# Fitting a nanobody to the hydrophobic strands of a DUF1579 protein

The target, a DUF1579 domain-containing protein from Gammaproteobacteria, poses a problem of mixed chemistry. Its site is built from β-strands rich in nonpolar side chains, with serines, aspartates and aromatic residues in the adjoining loops. A binder must cover the greasy surface without stranding polar groups away from water or a hydrogen-bonding partner. Ours is a 120-residue nanobody.

Target sequence: MRSRSMLLTSAPLLALCLYSGAAVADLKVLDLFIGSWDIDAETLQPTPGTAHYSERYDWVLDGKFLRGETGRKADGSQDIVFGTYDAQADGYTFWIFSSSGSFIYLPPGSWDERRRIMEWRNPKGFDLNYYSSCRFPDRDNRYCDLIMKDWKGQVILELKWHAMRRAD

Starting nanobody: EVQLLESGGGEVQPGGSLRLSCAASGFTFAIYQMSWYRQAPGKQREWVSEINLEGFIRYAESVKGRFTISRDNAKNTLYLQMSSLRAEDTAVYYCAKGKSILLPGEDIHWGQGTLVTVKP

Modelled complex:
């Protein structure tokens, strides 16, 4: 027997819509990554260098996760990336798996809608302090950096990369 | 030039302990996954343990609970603490520098190895 005491008549429906809308909107920020990209990467430290490779991101697992993968890099390596929104931390977390057999977990990073910047920092208890950010000035470009410091505070890794969305 | 120098091997009685070290130079140690492998006479080299730059650790099932991998990034040194050693652990143990997930274009490098002998 269905009841006409539906919890949806006023406050529950409004609360649910606000909650659901905020949660959906937060995950959809990752639409920024969707598509195919050409990456121009630059190492500034420890040894200057450049690299070019491709990336492609798609929604997977019923739209709950972002899956990225690189093309073959010059050294033959590839990466697979998963990303999602962690509602409890209010942040964007990623796992990066490499054909080397290694992986990296990025704890939930923050998104600043006004500045269009996503930021990540090292996990608590990690030996190295790092900071990474990606700025999305428009839908077709992102500019990212990574700075990593050792226990003495010396910069031991500095990377910059520009991803340009591939025209099809 | 990448160099990996293993030490700490030797002869030990069954049930004994050894601590292996791998001194690293010529690369930014802290950003690489580091691994231990071993090779018994007449056998293929086999993976033993690994630790990534974030400190995540994996072990081969045959050594889980008996071996402990660790790293000291300030000293550029990888360690393997081996306990409850068995005859089947007799092998040459190798330190390995993996590829960096953060820096493309690099090869895996191997040390020269250190011999561990567990007496029958």
């Amino acid at each position: 027997m269905r009841s006409r005491s539906m919890l949806l008549t006023s406050a529950p429906l409004l609360a649910l819509c606000l909650y659901s809308g905020a949660a959906v909107a937060d995950l959809k920020v990752l639409d920024l990554f969707i598509g195919s990209w050409d990456i121009d990467a630059e190492t500034l430290q420890p040894t200057p260098g450049t690299a070019h490779y491709s990336e492609r991101y798609d929604w997977v697992l019923d739209g709950k996760f972002l899956r990225g993968e690189t093309g073959r890099k010059a050294d033959g390596s590839q990466d697979i990336v998963f990303g999602t929104y962690d509602a409890q931390a209010d942040g964007y977390t990623f796992w990066i798996f490499s054909s080397s057999g290694s992986f990296i977990y990025l704890p939930p990073g923050s998104w600043d809608e006004r500045r269009r910047i996503m930021e990540w920092r090292n996990p608590k208890g990690f030996d190295l302090n790092y900071y990474s950010s990606c700025r999305f000035p428009d839908r077709d470009n992102r500019y990212c950096d990574l700075i990593m410091k050792d226990w003495k505070g010396q910069v031991i890794l500095e990377l910059k990369w520009h991803a340009m969305r591939r025209a099809d | 030039e990448v160099q990996l120098l293993e030490s700490g091997g030797g002869e030990v009685q069954p049930g004994g302990s050894l601590r292996l070290s791998c001194a690293a130079s010529g690369f930014t140690f802290a950003i690489y996954q580091m691994s231990w492998y071993r090779q018994a006479p007449g056998k293929q080299r086999e993976w033993v343990s690994e630790i990534n730059l974030e400190g995540f650790i994996r072990y081969a099932e045959s050594v889980k609970g008996r071996f402990t991998i660790s790293r000291d990034n300030a000293k550029n040194t990888l360690y393997l603490q081996m306990s409850s050693l068995r005859a089947e652990d007799t092998a040459v143990y190798y330190c390995a520098k993996g590829k960096s997930i953060l820096l493309p274009g690099e090869d895996i490098h191997w040390g020269q190895g250190t011999l561990v002998t567990v007496k029958p």

All structures and binding outcomes here are computed predictions, not laboratory measurements. Numbering runs sequentially along each chain rather than following an antibody scheme. Target residues are always labelled as such, and all others belong to the binder.

At the start, CDR1 places T28, A30 and I31 against target I156, L128 and L157, respectively. CDR2 lies along target F103, I104 and Y105, hydrogen-bonding to that strand's backbone. CDR3 presents the nonpolar run I101, L102 and L103. Each mutant is built from, and compared with, the reference: the best design so far.

## L53→W/F56→Y

The predicted outcome for L53→W/F56→Y is a loss of affinity. In the reference, these CDR2 residues rest on target I104 and F103, respectively, but the mutant cannot be placed reliably. Tryptophan's bulk or tyrosine's hydroxyl may be hard to accommodate, though the paired swaps hide which matters. The starting design remains the reference.

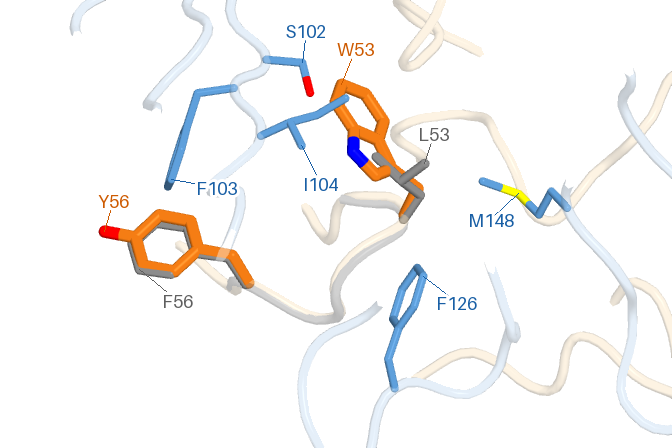
L53→W/F56→Y laid onto the reference pose near target F103 and I104, with old side chains gray, new ones orange and target residues blue. These views use one predicted model apiece and draw its polar contacts as dashes; the text counts only contacts that most of the models share.

## Q33→D

With Q33→D in place, the binder is expected to bind about as well as before. Q33 in CDR1 touches and hydrogen-bonds to target S102. The mutant, with its shorter, charged aspartate, has an uncertain pose, so contacts cannot explain the tolerance. The swap is not kept.

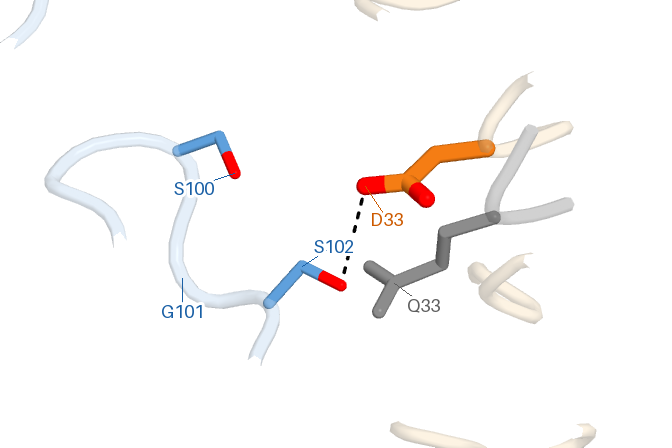
Q33→D beside target S100, G101 and S102.

## L53→F

The L53→F mutant is modelled to bind much like the reference. Phenylalanine keeps leucine's contact with target I104 and also reaches target F126 and M148. A nonpolar ring seems to suit these neighbours, yet touching more of them brings no clear advantage. Leucine stays.

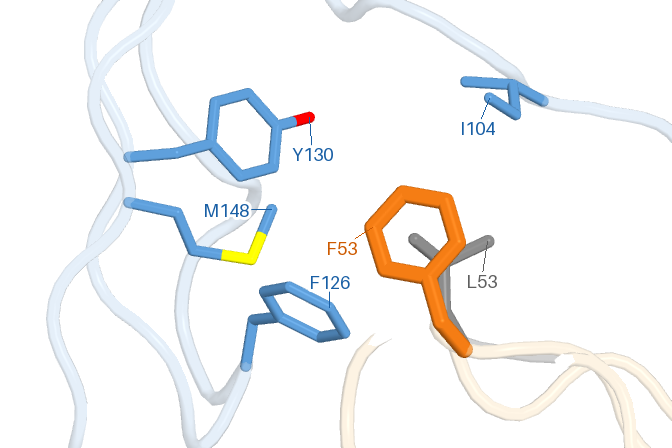
L53→F among target I104, F126, Y130 and M148.

## G105→R

The G105→R swap hurts predicted binding. The backbone of G105 in CDR3 hydrogen-bonds to target D75, whereas the mutant has no dependable pose. Arginine looks like a natural partner for aspartate, but this loop may need glycine's small size or conformational freedom. The reference stands.

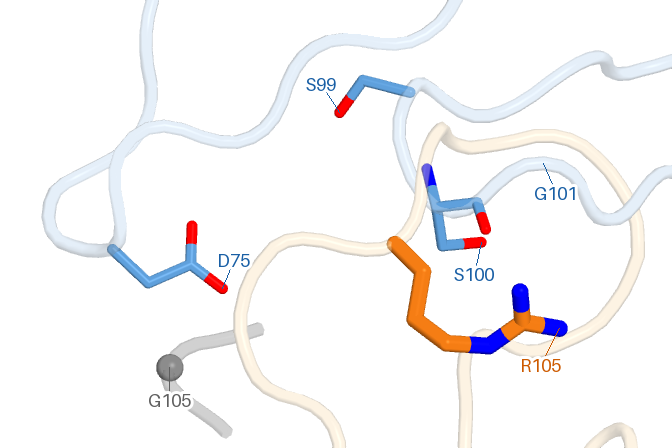
G105→R laid onto the reference pose near target D75 and S100.

## L103→I/P104→N

For L103→I/P104→N, computed affinity falls. L103 lies against target T43, P46 and L157, while P104 only grazes target A51, K73 and D75. The mutant's contacts are unresolved. Branching nearer the backbone, or trading a rigid proline for a polar amide, could disturb CDR3. Neither swap is retained.

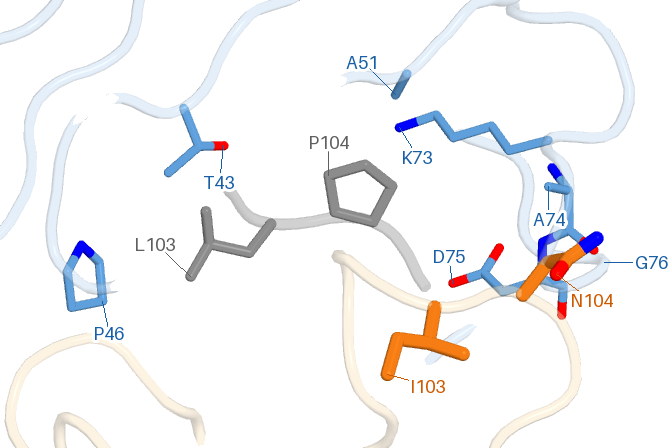
L103→I/P104→N overlaid on the reference pose, with target T43, P46, A51, K73 and D75.

## A30→P

With A30→P, the nanobody is predicted to bind better. Alanine in CDR1 touches target L128, and proline keeps that contact while adding target I156. Its ring offers more nonpolar surface to these aliphatic side chains and may also steady the loop by restricting its backbone. This mutant becomes the reference.

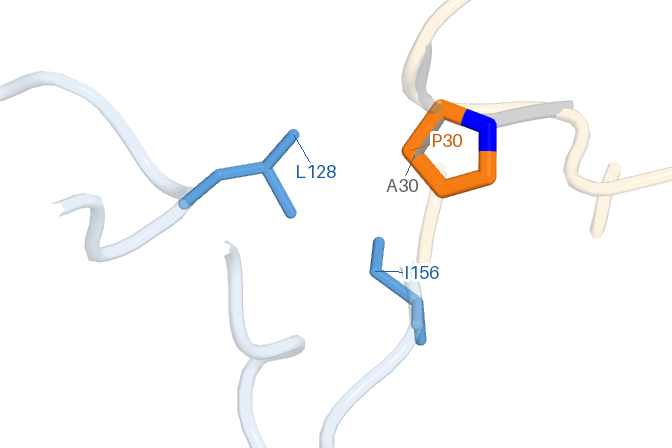
A30→P next to target L128 and I156.

## T28→D/F56→M

The T28→D/F56→M mutant is modelled to bind far worse. T28 normally meets target I156 and F56 meets target F103, but no convincing arrangement emerges after the swaps. A charge beside isoleucine and the loss of an aromatic pairing are both plausible costs that cannot be separated here. Both swaps are dropped.

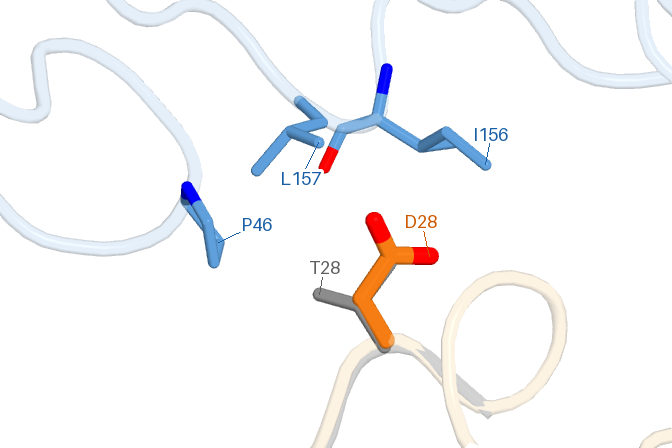
T28→D laid onto the reference pose near target P46, I156 and L157.

## S100→N

The S100→N swap weakens predicted binding. S100 in CDR3 has no consistent target partner, and the mutant's placement is uncertain, so contacts do not explain the loss. The small serine may support the loop's own shape, and it stays.

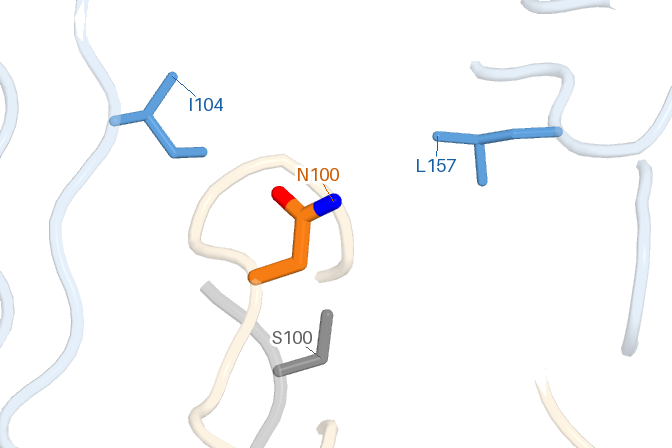
S100→N with target I104 and L157.

## I101→L/E106→R

The prediction for I101→L/E106→R is a large loss of affinity. I101 nestles among target I96, S98, F103 and I104, while E106 only brushes target D75. The mutant finds no reliable pose. Leucine's different branching could spoil a close fit, although the charge reversal could also be responsible. The reference is unchanged.

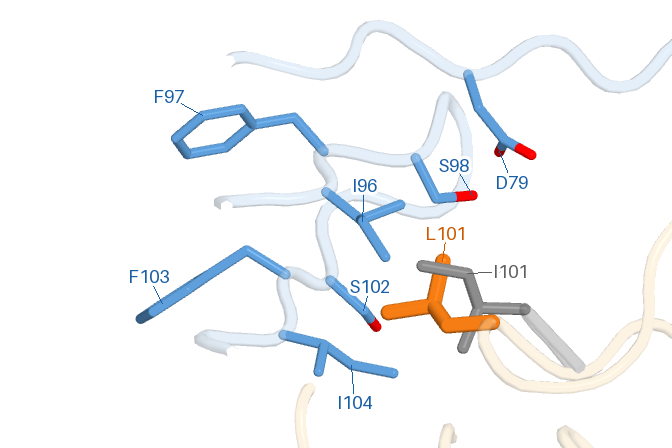
I101→L among target I96, S98, F103 and I104.

## L53→N

With L53→N in place, binding is expected to be far weaker. Leucine contacts target I104, while the asparagine mutant cannot be positioned with confidence. Since phenylalanine is tolerated and this roughly leucine-sized amide is not, the position probably needs nonpolar character. L53 is kept.

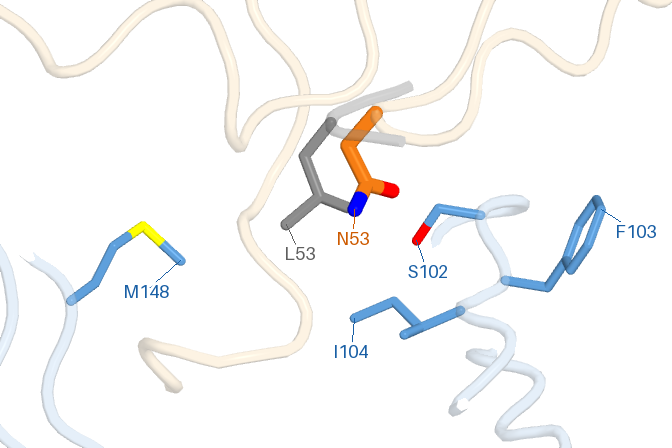
L53→N near target F103, I104 and M148.

## N52→F

The N52→F mutant is computed to bind much worse. N52 in CDR2 hydrogen-bonds to the backbone of target F103, which a phenylalanine side chain cannot do. The new pose is uncertain, but losing that bond and adding bulk are likely costs. Even a greasy strand has polar backbone groups to satisfy. The swap is discarded.

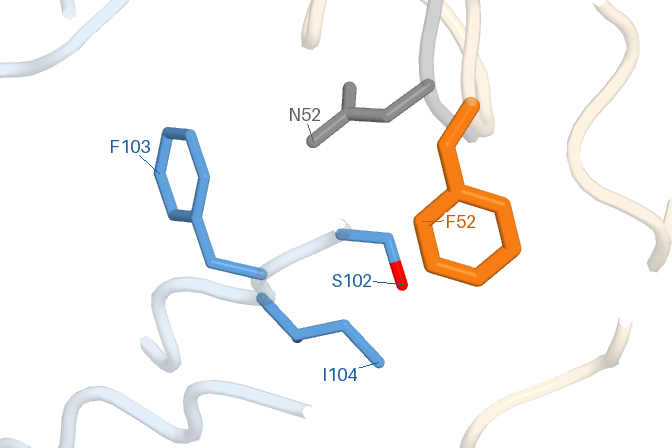
N52→F beside target S102, F103 and I104.

## F56→W/R58→K

The F56→W/R58→K change is roughly neutral for predicted binding. Tryptophan rests on target F103 as phenylalanine does, and lysine gives up arginine's glancing contact with target G101. Framework residue N73 also comes against target D127. Preserving both the aromatic ring and the positive charge may explain the tolerance. Neither swap is carried forward.

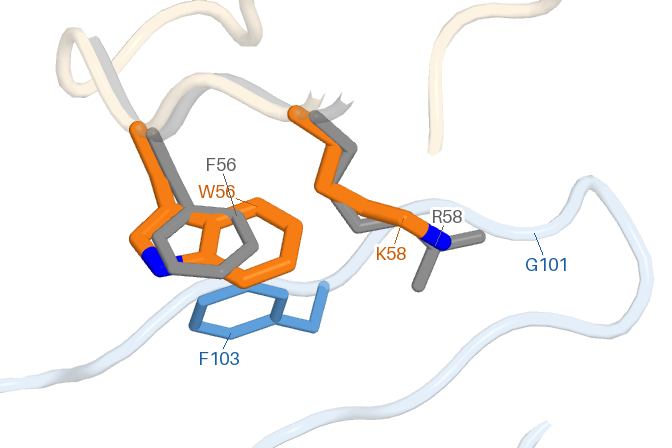
F56→W/R58→K with target G101 and F103.

## R58→E

For R58→E, predicted affinity drops sharply. R58 in CDR2 scarcely reaches target G101 and the mutant has no trustworthy pose, so direct contacts do not account for the effect. Given the tolerance of lysine in the previous pair, charge may matter here, perhaps through longer-range electrostatics or the nanobody's own structure. Arginine remains.

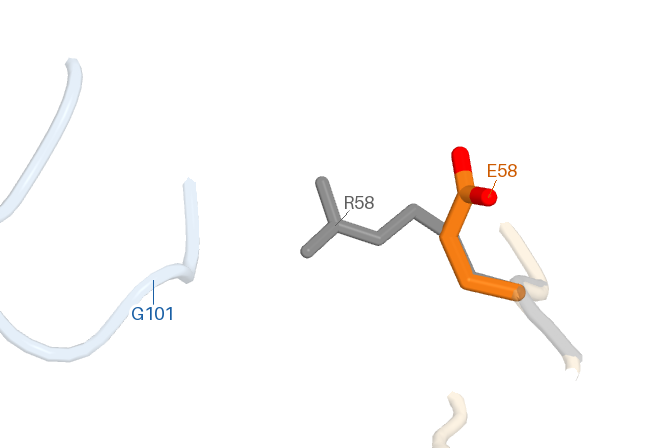
R58→E overlaid on the reference pose near target G101.

## L102→F/P104→L

With L102→F/P104→L, the binder is expected to bind far better. F102 retains leucine's contacts with target I104, L146 and L157 and extends to target M148 and L159. Position 104 shifts from proline against target A51 to leucine against target K73 and D75. Between them, L103 loses its contact with target L157.

The larger ring plausibly covers the hydrophobic strands more completely, while leucine may let CDR3 settle against the neighbouring target loop. Neither swap is tested alone, so the credit belongs to the pair. Both join A30→P in the new reference.

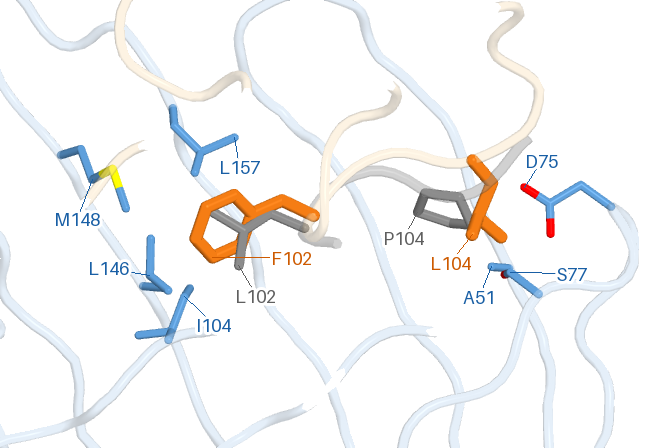
L102→F/P104→L among target A51, D75, I104, L146, M148 and L157.

## G55→L

The G55→L mutant is modelled to bind far worse. G55 in CDR2 has no steady target partner, whereas leucine reaches target P123 and F126, and I31 gains target P46.

However, N52 loses its hydrogen bond to the backbone of target F103, Q33 no longer presses on target S102, and E54 leaves target I104 and sits near the like-charged target D127. The added side chain seems to win its contacts by displacing more useful ones. Glycine stays.

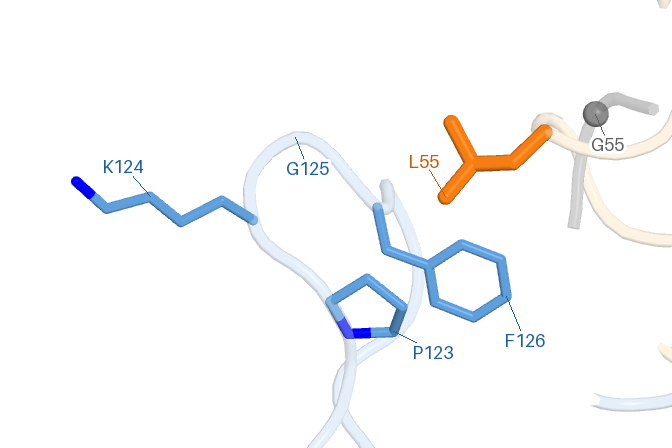
G55→L beside target P123, K124, G125 and F126.

## G105→F

The G105→F swap severely hurts predicted binding. The reference has the backbone hydrogen bond from G105 to target D75, but the mutant has no well-defined placement. Both a charged and an aromatic replacement fare poorly, suggesting a problem of space or backbone geometry. The swap is rejected.

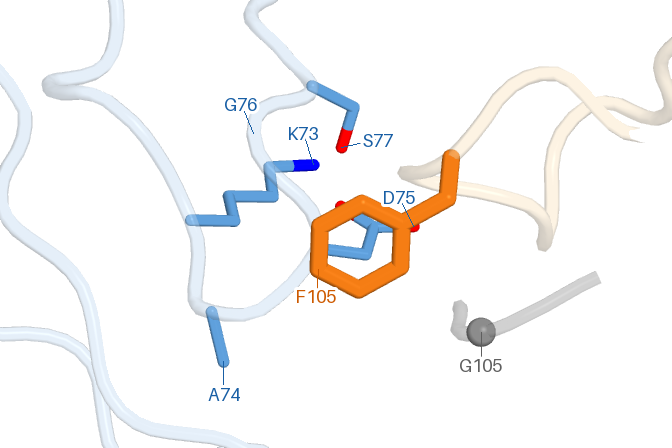
G105→F laid onto the reference pose near target K73, D75 and S77.

## E54→Q

The predicted outcome for E54→Q is a gain of affinity. Like glutamate, glutamine at this CDR2 position lies against target I104, Y105 and F126 and hydrogen-bonds to the backbone of target Y105. N73 gains contact with target D127, though that also occurs in the F56→W/R58→K mutant without clear benefit.

Removing the charge is the likelier explanation: a neutral amide is cheaper to bury among nonpolar groups and avoids repelling target D127. The swap is kept.

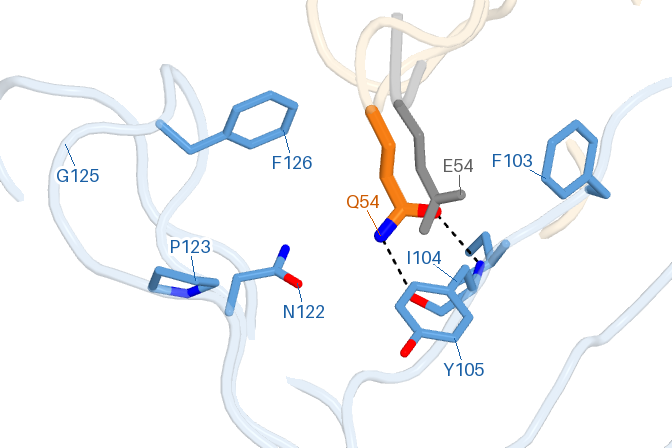
E54→Q among target I104, Y105 and F126.

## The resulting design

The best design carries A30→P/E54→Q/L102→F/P104→L. It is predicted to bind far better than the starting nanobody, with moderate confidence in the modelled interface.

Final sequence: EVQLLESGGGEVQPGGSLRLSCAASGFTFPIYQMSWYRQAPGKQREWVSEINLQGFIRYAESVKGRFTISRDNAKNTLYLQMSSLRAEDTAVYYCAKGKSIFLLGEDIHWGQGTLVTVKP

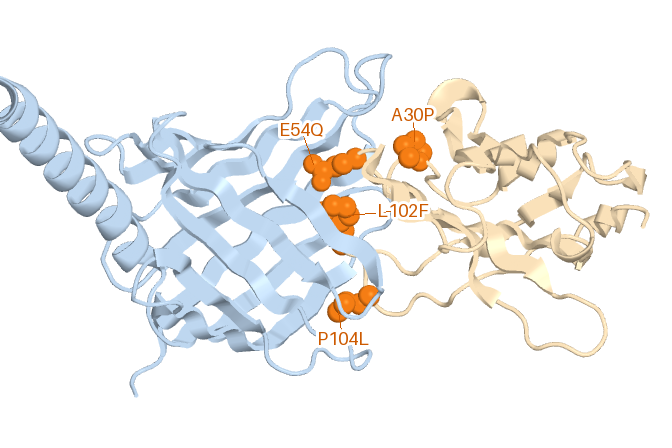
The whole final complex, with the target pale blue, the binder pale orange and the side chains that differ from the start as orange spheres.

## What this target wants from a binder

The predictions favor well-fitted nonpolar side chains over the target's strands. In CDR3, I101 covers target I96, F103 and I104, and L103 meets target T43 and P46. Aromatic F102, spanning target L146, M148, L157 and L159, is favored together with L104. In CDR1, proline at 30 suits target L128 and I156.

In CDR2, the predictions favor a nonpolar residue at 53, probably an aromatic one at 56, and neutral amides at 52 and 54 that hydrogen-bond to the target's backbone.

They disfavor negative charge at 54 or 58, asparagine at 53 or 100, and bulky replacements for G55 or G105. Extra contacts alone are no reason to keep a swap, particularly when they cost an existing backbone hydrogen bond.